Student: The target is a peptidylprolyl isomerase from Rhodophyta.

Target sequence: MSAAVSRRRFGQLAAGASLVALSAIEPAVAKGSKPVFTKEESGISYYDIKTGSGASPIEGDFVIVDYLAFLSTGKIFDNRKGFVFQMGRRQIIPGLEEAISTMKPGGERRVVVPPKLAYGDKGVCLEKEGDCLVPPGETLGYSVTLQRVAVPPT

Starting minibinder sequence: MSEDEELFRLQVENMIWFAEDGDLSEDDFYDLFAELYRENGLDEDDFYYLYDKYFEYWEEYRQ

Predicted structure:
């Protein structure tokens, strides 16, 4: 018998844990909530969870992002908060940079990056064969929040 | 605790969205789900309830 009593309406629980956590773990699923990904000619695909406002970053701008990086298995291989980089300086994989170039500040986006715009046939592997953080030929997923765009002073 | 739960949700959603290629079998889905579940330290008493919810979502997504 499941002990899943609804406690989401009653606030704090004795152990400081909340069974409201079950509703937070469940998929954000309602019928008809299947995301429709936008496919770009380059090969990336993306879905906006939240559309930001303002101007998208251009080459030379500094951006501050939060992101999670996923393997096709769902495993996270990179997690950055407050990550700062400059557009156009090849400081991140090209597919992710492209995805960020059309976001607006405050936006949140899920991105699918093909290997040719990520780590390619090499992946990210240790010297030991078969010990890879990112397998060769891996398609990657990202969850990206564009926190801020800063135009460098001239 | 809630960070582990949110990360788990994101991981499974990501896996499901990649499964659109049709390469993910039901056995593969179960194995990957279970691995992610254990890695995030979630309560084993809730495993099958949550598995059923995500399996239903996956079935609807891949139509």
């Amino acid at each position: 018998m499941s002990a899943a009593v609804s406690r989401r309406r009653f606030g704090q629980l004795a152990a400081g844990a909340s069974l409201v956590a079950l509703s937070a773990i469940e998929p954000a699923v309602a019928k008809g909530s299947k995301p429709v990904f936008t496919k770009e000619e380059s090969g990336i695909s993306y879905y906006d969870i939240k559309t930001g406002s303002g101007a998208s970053p251009i080459e030379g701008d500094f951006v501050i992002v939060d992101y999670l990086a996923f393997l096709s298995t769902g495993k996270i291989f990179d997690n950055r908060k407050g990550f700062v980089f400059q557009m156009g300086r090849r400081q991140i994989i090209p597919g992710l940079e492209e995805a960020i170039s059309t976001m607006k500040p405050g936006g949140e986006r899920r991105v699918v990056v093909p290997p040719k715009l990520a780590y390619g046939d090499k992946g990210v592997c240790l010297e030991k064969e078969g010990d890879c953080l990112v397998p060769p030929g891996e398609t990657l997923g990202y969850s990206v929040t564009l926190q801020r765009v800063a135009v460098p002073p001239t | 605790m809630s960070e582990d739960e949110e990360l788990f949700r994101l991981q499974v959603e990501n896996m499901i969205w990649f499964a659109e290629d049709g390469d993910l079998s039901e056995d593969d889905f179960y194995d990957l789900f279970a691995e992610l579940y254990r890695e995030n330290g979630l309560d084993e008493d809730d495993f099958y309830y949550l598995y059923d919810k995500y399996f239903e979502y996956w079935e609807e997504y891949r139509q």

Every structure and every effect of a sequence change here is computed rather than measured.

Is predicted binding enhanced by swapping the binder's Leu7 to Glu, Arg9 to Glu and Leu50 to Phe?

Tutor: No, it is essentially unaltered, so the starting design remains the parent. In helix 1, Glu7 keeps leucine's contact with target Ile76 but loses Leu68, while Glu9 removes a positive charge near target Arg110 without finding a partner. In helix 3, Phe50 gives up target Ile25. The binder shifts and gains hydrogen bonds to the target backbone, so gains and losses may cancel.

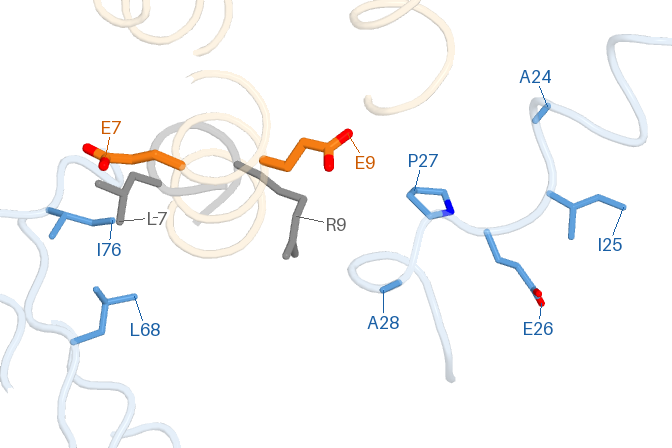
Arg9 to Glu and Leu7 to Glu near target Ala28, Leu68 and Ile76, with old side chains gray, new ones orange and target residues blue. In every panel, a dashed line is a polar contact in that particular model; the text follows the consensus of the predictions, so the two can differ.

Student: Would Arg9 to Leu with Tyr61 to Phe make binding worse or better?

Tutor: Worse, as predicted, with no reliable placement of the binder. Leucine removes the like charge near target Arg110. Phenylalanine removes the hydroxyl from Tyr61, which in the parent rests against target Lys34 and Pro35. Its hydrogen bond to Lys34 uses the binder's backbone, so the old contacts offer no clear explanation.

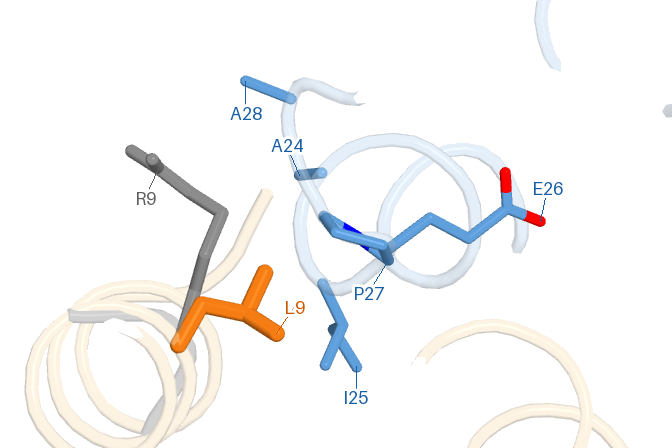
Arg9 to Leu, overlaid on the parent's pose beside target Ala24 through Ala28.

Student: How do Tyr49 to Arg and Tyr54 to Leu affect the favourability of binding?

Tutor: It goes down in the prediction, and the binder's position becomes uncertain. In the parent, these helix 3 tyrosines both touch target Glu26. Tyr49 hydrogen-bonds to it, while Tyr54 also covers target Ile25 and Pro27 and bonds to the Ile25 backbone. Rings with hydroxyls can pack and bond at once, which probably suits this stretch, though either swap could be responsible.

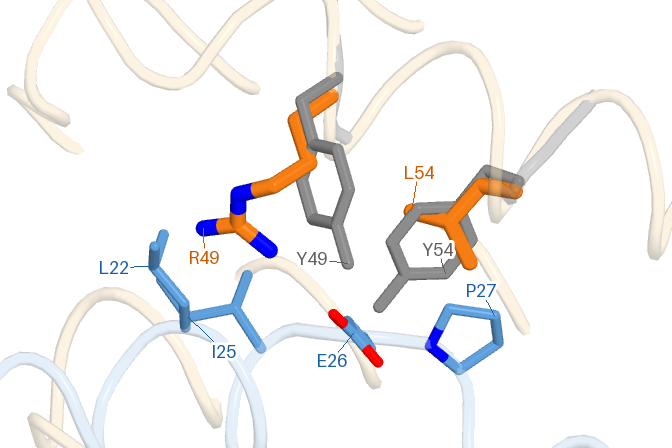
Tyr49 to Arg and Tyr54 to Leu, overlaid on the parent's pose near target Leu22, Ile25, Glu26 and Pro27.

Student: Is the design with Leu7 to Val and Leu32 to Asn an improvement or a regression?

Tutor: A predicted improvement, and it becomes the parent. Leu7 lies against target Leu68 and Ile76, whereas the shorter valine only grazes Ile76. In helix 2, the polar Asn32 sits against target Thr73 just as leucine does. These contacts don't explain the gain, and neither swap can take the credit alone.

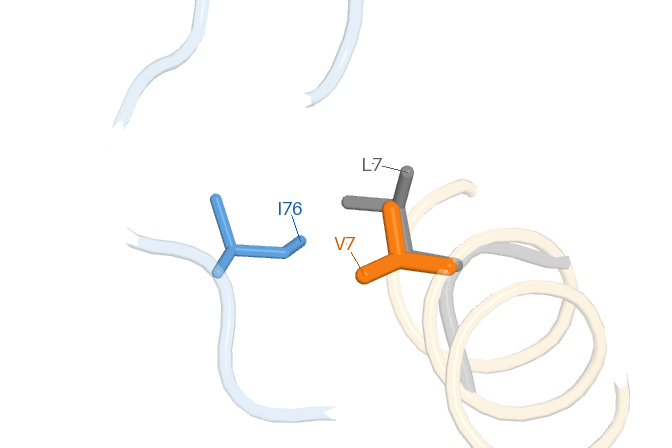
Leu7 to Val beside target Ile76, with the old binder overlaid on the new pose.

Student: Claim: Phe55 to Tyr makes a better binder than the parent. Agree or disagree?

Tutor: Disagree; the two are predicted to be about equal, and the parent stays. Neither ring at this helix 3 position makes lasting contact with the target, so the added hydroxyl seems to have little to offer.

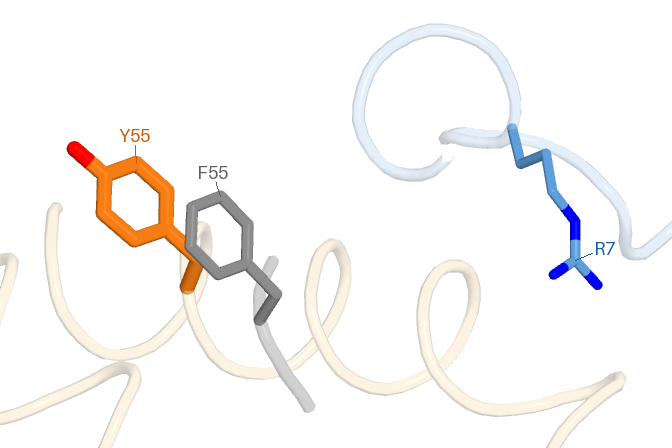
Phe55 to Tyr, shown with target Arg7.

Student: My colleague thinks that Met1 to Lys, Gln11 to Tyr and Glu26 to Lys together weaken binding. Is that true?

Tutor: Yes, predicted binding is far worse, with no dependable pose. In the parent, Met1 touches target Ala24, and the binder's Glu26 has no regular partner. Gln11 fits against target Phe70, Gly74 and Ile76, hydrogen-bonding to the Gly74 backbone. A bulky tyrosine might crowd that spot, but the two new positive charges could also matter.

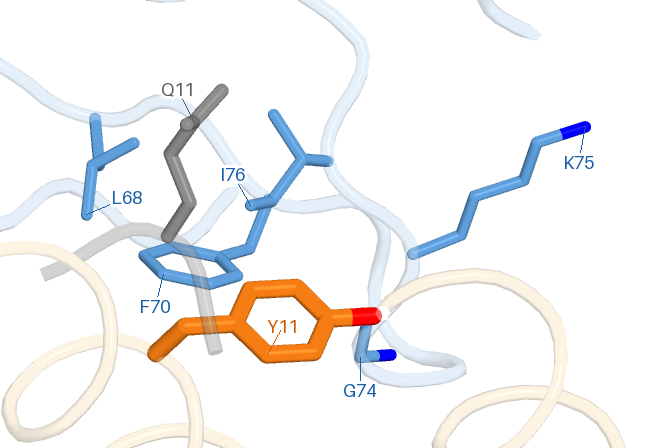
Gln11 to Tyr near target Phe70, Gly74, Lys75 and Ile76.

Student: Does Leu36 to Gln enhance binding?

Tutor: No, the predictions show it diminished. From helix 2, Leu36 lies against target Gly74 and Lys75, while glutamine merely brushes them and Thr73. A nonpolar side chain probably nestles better against glycine and the hydrocarbon stem of lysine than an amide does.

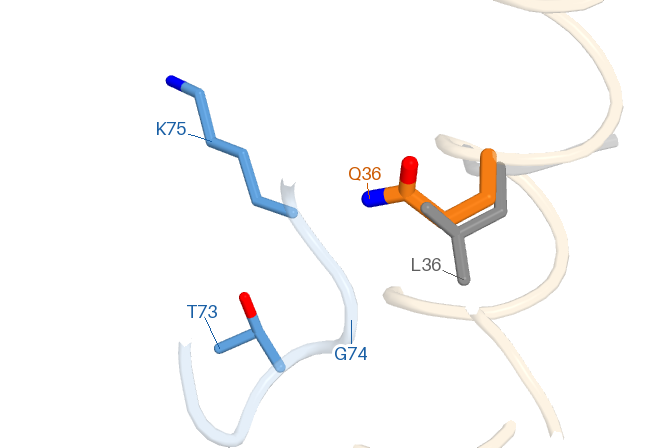
Leu36 to Gln beside target Thr73, Gly74 and Lys75.

Student: Hypothetically, would Phe18 to Met make this binder worse or better?

Tutor: Better, by prediction, so Met18 is carried forward. In the parent, this helix 1 ring touches target Phe37, Val112 and Gly141. Methionine leaves Phe37, keeps the other two and adds target Phe70, Leu71, Ser72, Thr139 and Leu140. Its flexible chain seems to follow this surface more closely, outweighing lost polar contacts such as the salt bridge from binder Glu13 to target Arg110.

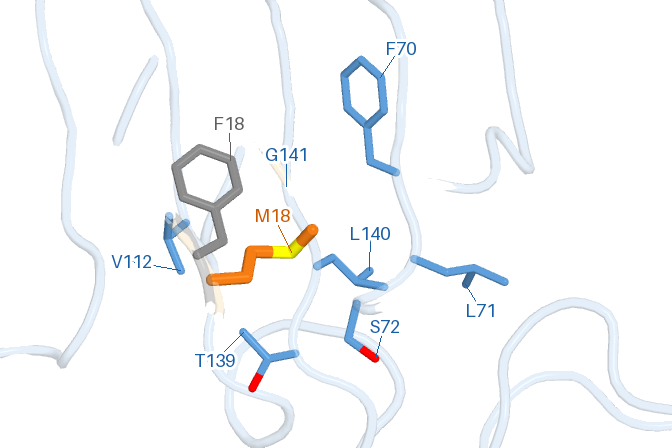
Phe18 to Met among target Phe70, Ser72, Val112, Leu140 and Gly141.

Student: What does Gln11 to Ser do to the favourability of binding?

Tutor: The computed favourability is about the same, and the parent keeps glutamine. Serine loses target Ile76 but still touches Phe70 and Gly74 and bonds to the Gly74 backbone. A long side chain appears unnecessary here.

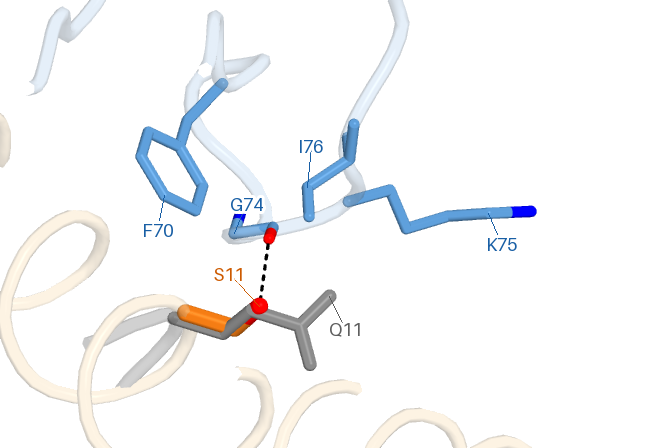
Gln11 to Ser near target Phe70, Gly74 and Ile76.

Student: Is Asn14 to Phe an improvement or a regression over the parent?

Tutor: An improvement in the prediction, and this design is the new parent. Asn14, in helix 1, touches only target Phe70, having lost its hydrogen bond to the Leu71 backbone when Met18 arrived. Phenylalanine keeps Phe70 and reaches target Arg110, Gly141 and Tyr142, while binder Leu10 also settles against Arg110. The ring plausibly fills space over the target's strands, where glycine leaves room and arginine offers a flat face.

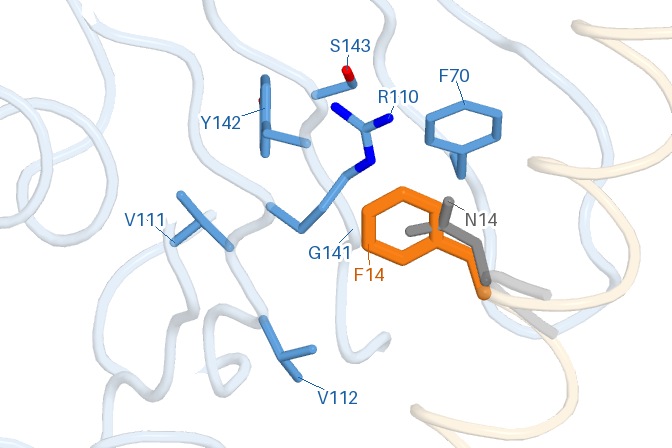
Asn14 to Phe among target Phe70, Arg110, Gly141 and Tyr142.

Student: Suppose I claim that Met18 to Tyr beats the parent. Do you agree?

Tutor: I disagree; it is predicted to bind far worse. Of methionine's partners on the target, tyrosine keeps only Ser72 and Thr139, losing Phe70, Leu71, Val112, Leu140 and Gly141. Since methionine also outperforms phenylalanine, this site seems to prefer a slim, flexible chain to a rigid ring.

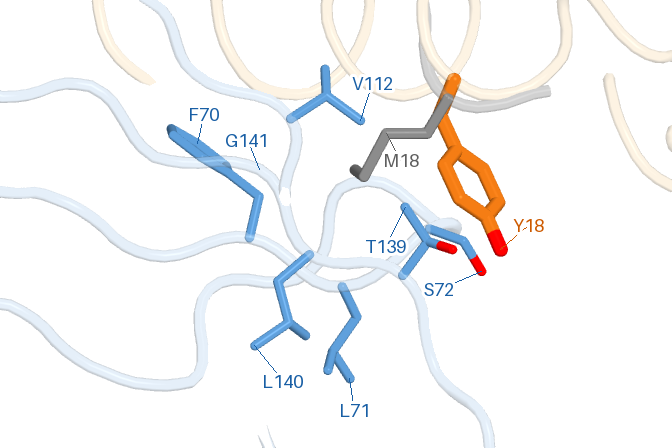
Met18 to Tyr near target Ser72, Val112, Thr139 and Gly141.

Student: Is my colleague right that Met1 to Ile binds more poorly than the parent?

Tutor: No, predicted binding is comparable, and Met1 stays. Both side chains touch target Ala24 from the binder's tip, which suggests that either nonpolar shape will serve.

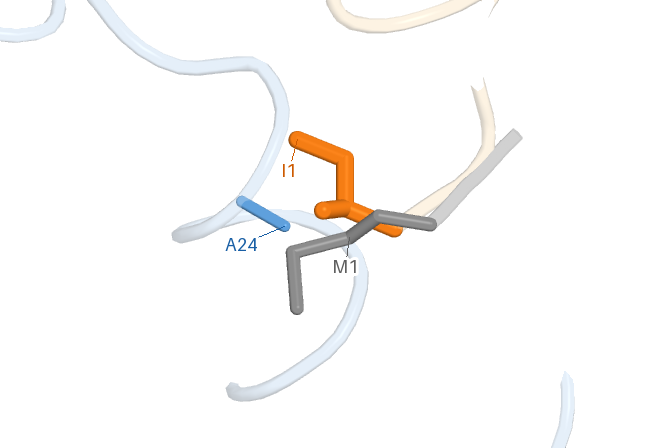
Met1 to Ile beside target Ala24.

Student: Is binding enhanced by Leu10 to Asn?

Tutor: No, it is expected to weaken. Leu10, in helix 1, rests against target Phe70 and Arg110. Asparagine keeps Phe70 but trades packing against Arg110 for a hydrogen bond to it. That bond may not repay the loss of nonpolar surface and the cost of stripping water from an amide.

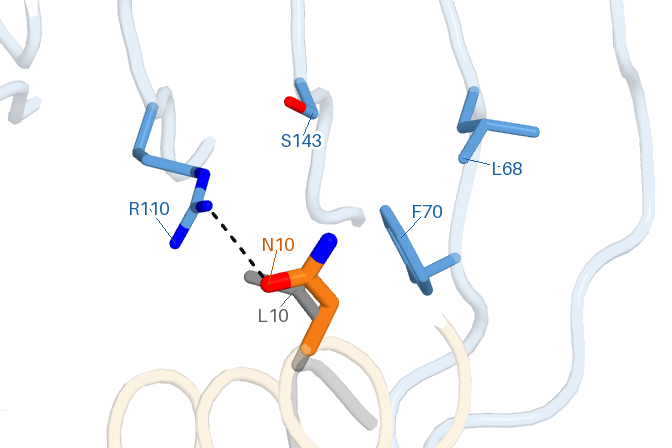
Leu10 to Asn near target Phe70 and Arg110.

Student: Would Tyr48 to Asp with Tyr54 to Arg make things worse or better?

Tutor: Far worse, according to the prediction. Tyr48, in helix 3, loses its contact with target Arg7. Arg54 keeps neither tyrosine's packing across target Ile25, Glu26 and Pro27 nor its backbone hydrogen bond. The binder shifts, and helix 1 loses contacts with target Ile25 and Ala28. Both designs that replace Tyr54 suffer, which suggests it is an anchor, although each includes a second swap.

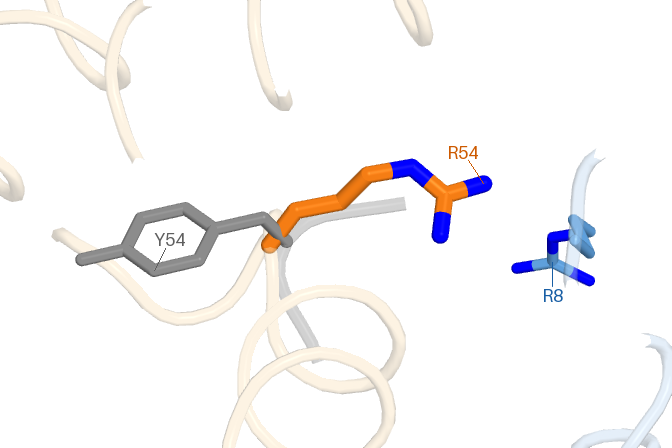
Tyr54 to Arg with target Arg8, the old binder overlaid on the new pose.

Student: How is the favourability of binding affected by Gln11 to Gly, Glu39 to Asp and Phe55 to Tyr?

Tutor: It is predicted to go up, and all three swaps enter the parent. Gly11 only skims target Phe70 and Gly74, without glutamine's hydrogen bond. Asp39, in helix 2, loses the salt bridge to target Lys75, and Tyr55 still has no steady partner. Meanwhile binder Glu3 gains a hydrogen bond to target Asn79, and Val7 packs against target Ile76. Removing bulk at position 11 may let helix 1 settle differently, but that is uncertain when three swaps come together.

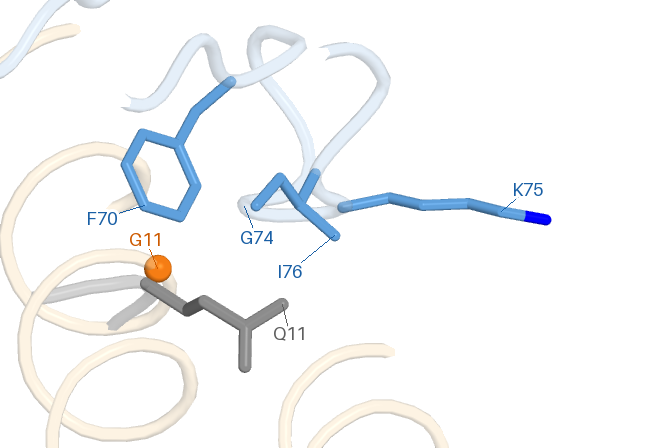
Gln11 to Gly near target Phe70, Gly74 and Ile76.

Student: Is Phe8 to Trp an improvement or a regression?

Tutor: A large predicted regression. Phe8, in helix 1, lies against target Ile25, whereas tryptophan finds no stable contact. The binder moves, losing the hydrogen bonds from its Glu3 to target Asn79 and from its Tyr49 to target Glu26. The larger ring probably doesn't fit where phenylalanine does.

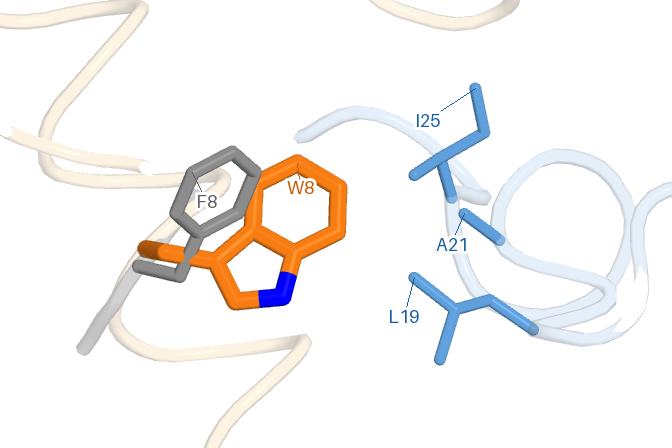
Phe8 to Trp near target Leu19, Ala21 and Ile25.

Student: Which design is best overall?

Tutor: The one carrying Val7, Gly11, Phe14, Met18, Asn32, Asp39 and Tyr55. It is predicted to bind far better than the starting design, with a confidently modelled interface.

Its sequence is: MSEDEEVFRLGVEFMIWMAEDGDLSEDDFYDNFAELYRDNGLDEDDFYYLYDKYYEYWEEYRQ

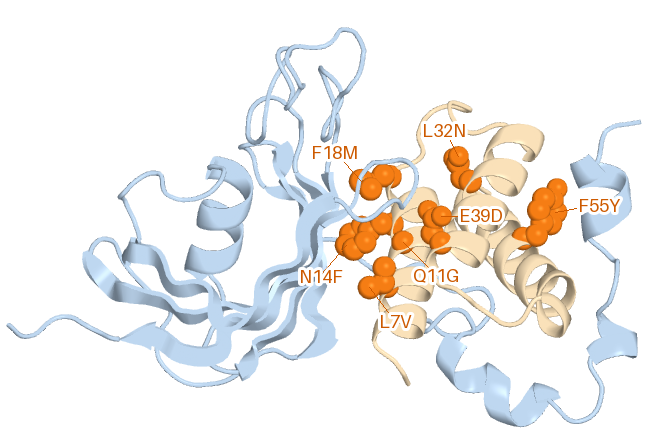
The whole final complex, with the target pale blue, the binder pale orange and side chains that differ from the start as orange spheres.

Student: What does this target want from a binder?

Tutor: The predictions favor nonpolar packing from helix 1 across the target's strands: leucine at binder position 10 and phenylalanine at 14 against target Phe70 and Arg110, and flexible methionine at 18 against target Val112 and Thr139 through Gly141. Binder Trp17 covers target Pro35, Phe37 and Arg110, though no swap tests it. Position 11 can be small, and leucine at 36 suits target Gly74 and Lys75.

Along the target's Ile25 to Pro27 stretch, they favor keeping binder Phe8 and, less certainly, Tyr49 and Tyr54. They disfavor rings at binder position 18, tryptophan at 8, amides at 10 and 36, and possibly bulk at 11. Here, a close fit appears to matter more than an extra hydrogen bond or salt bridge.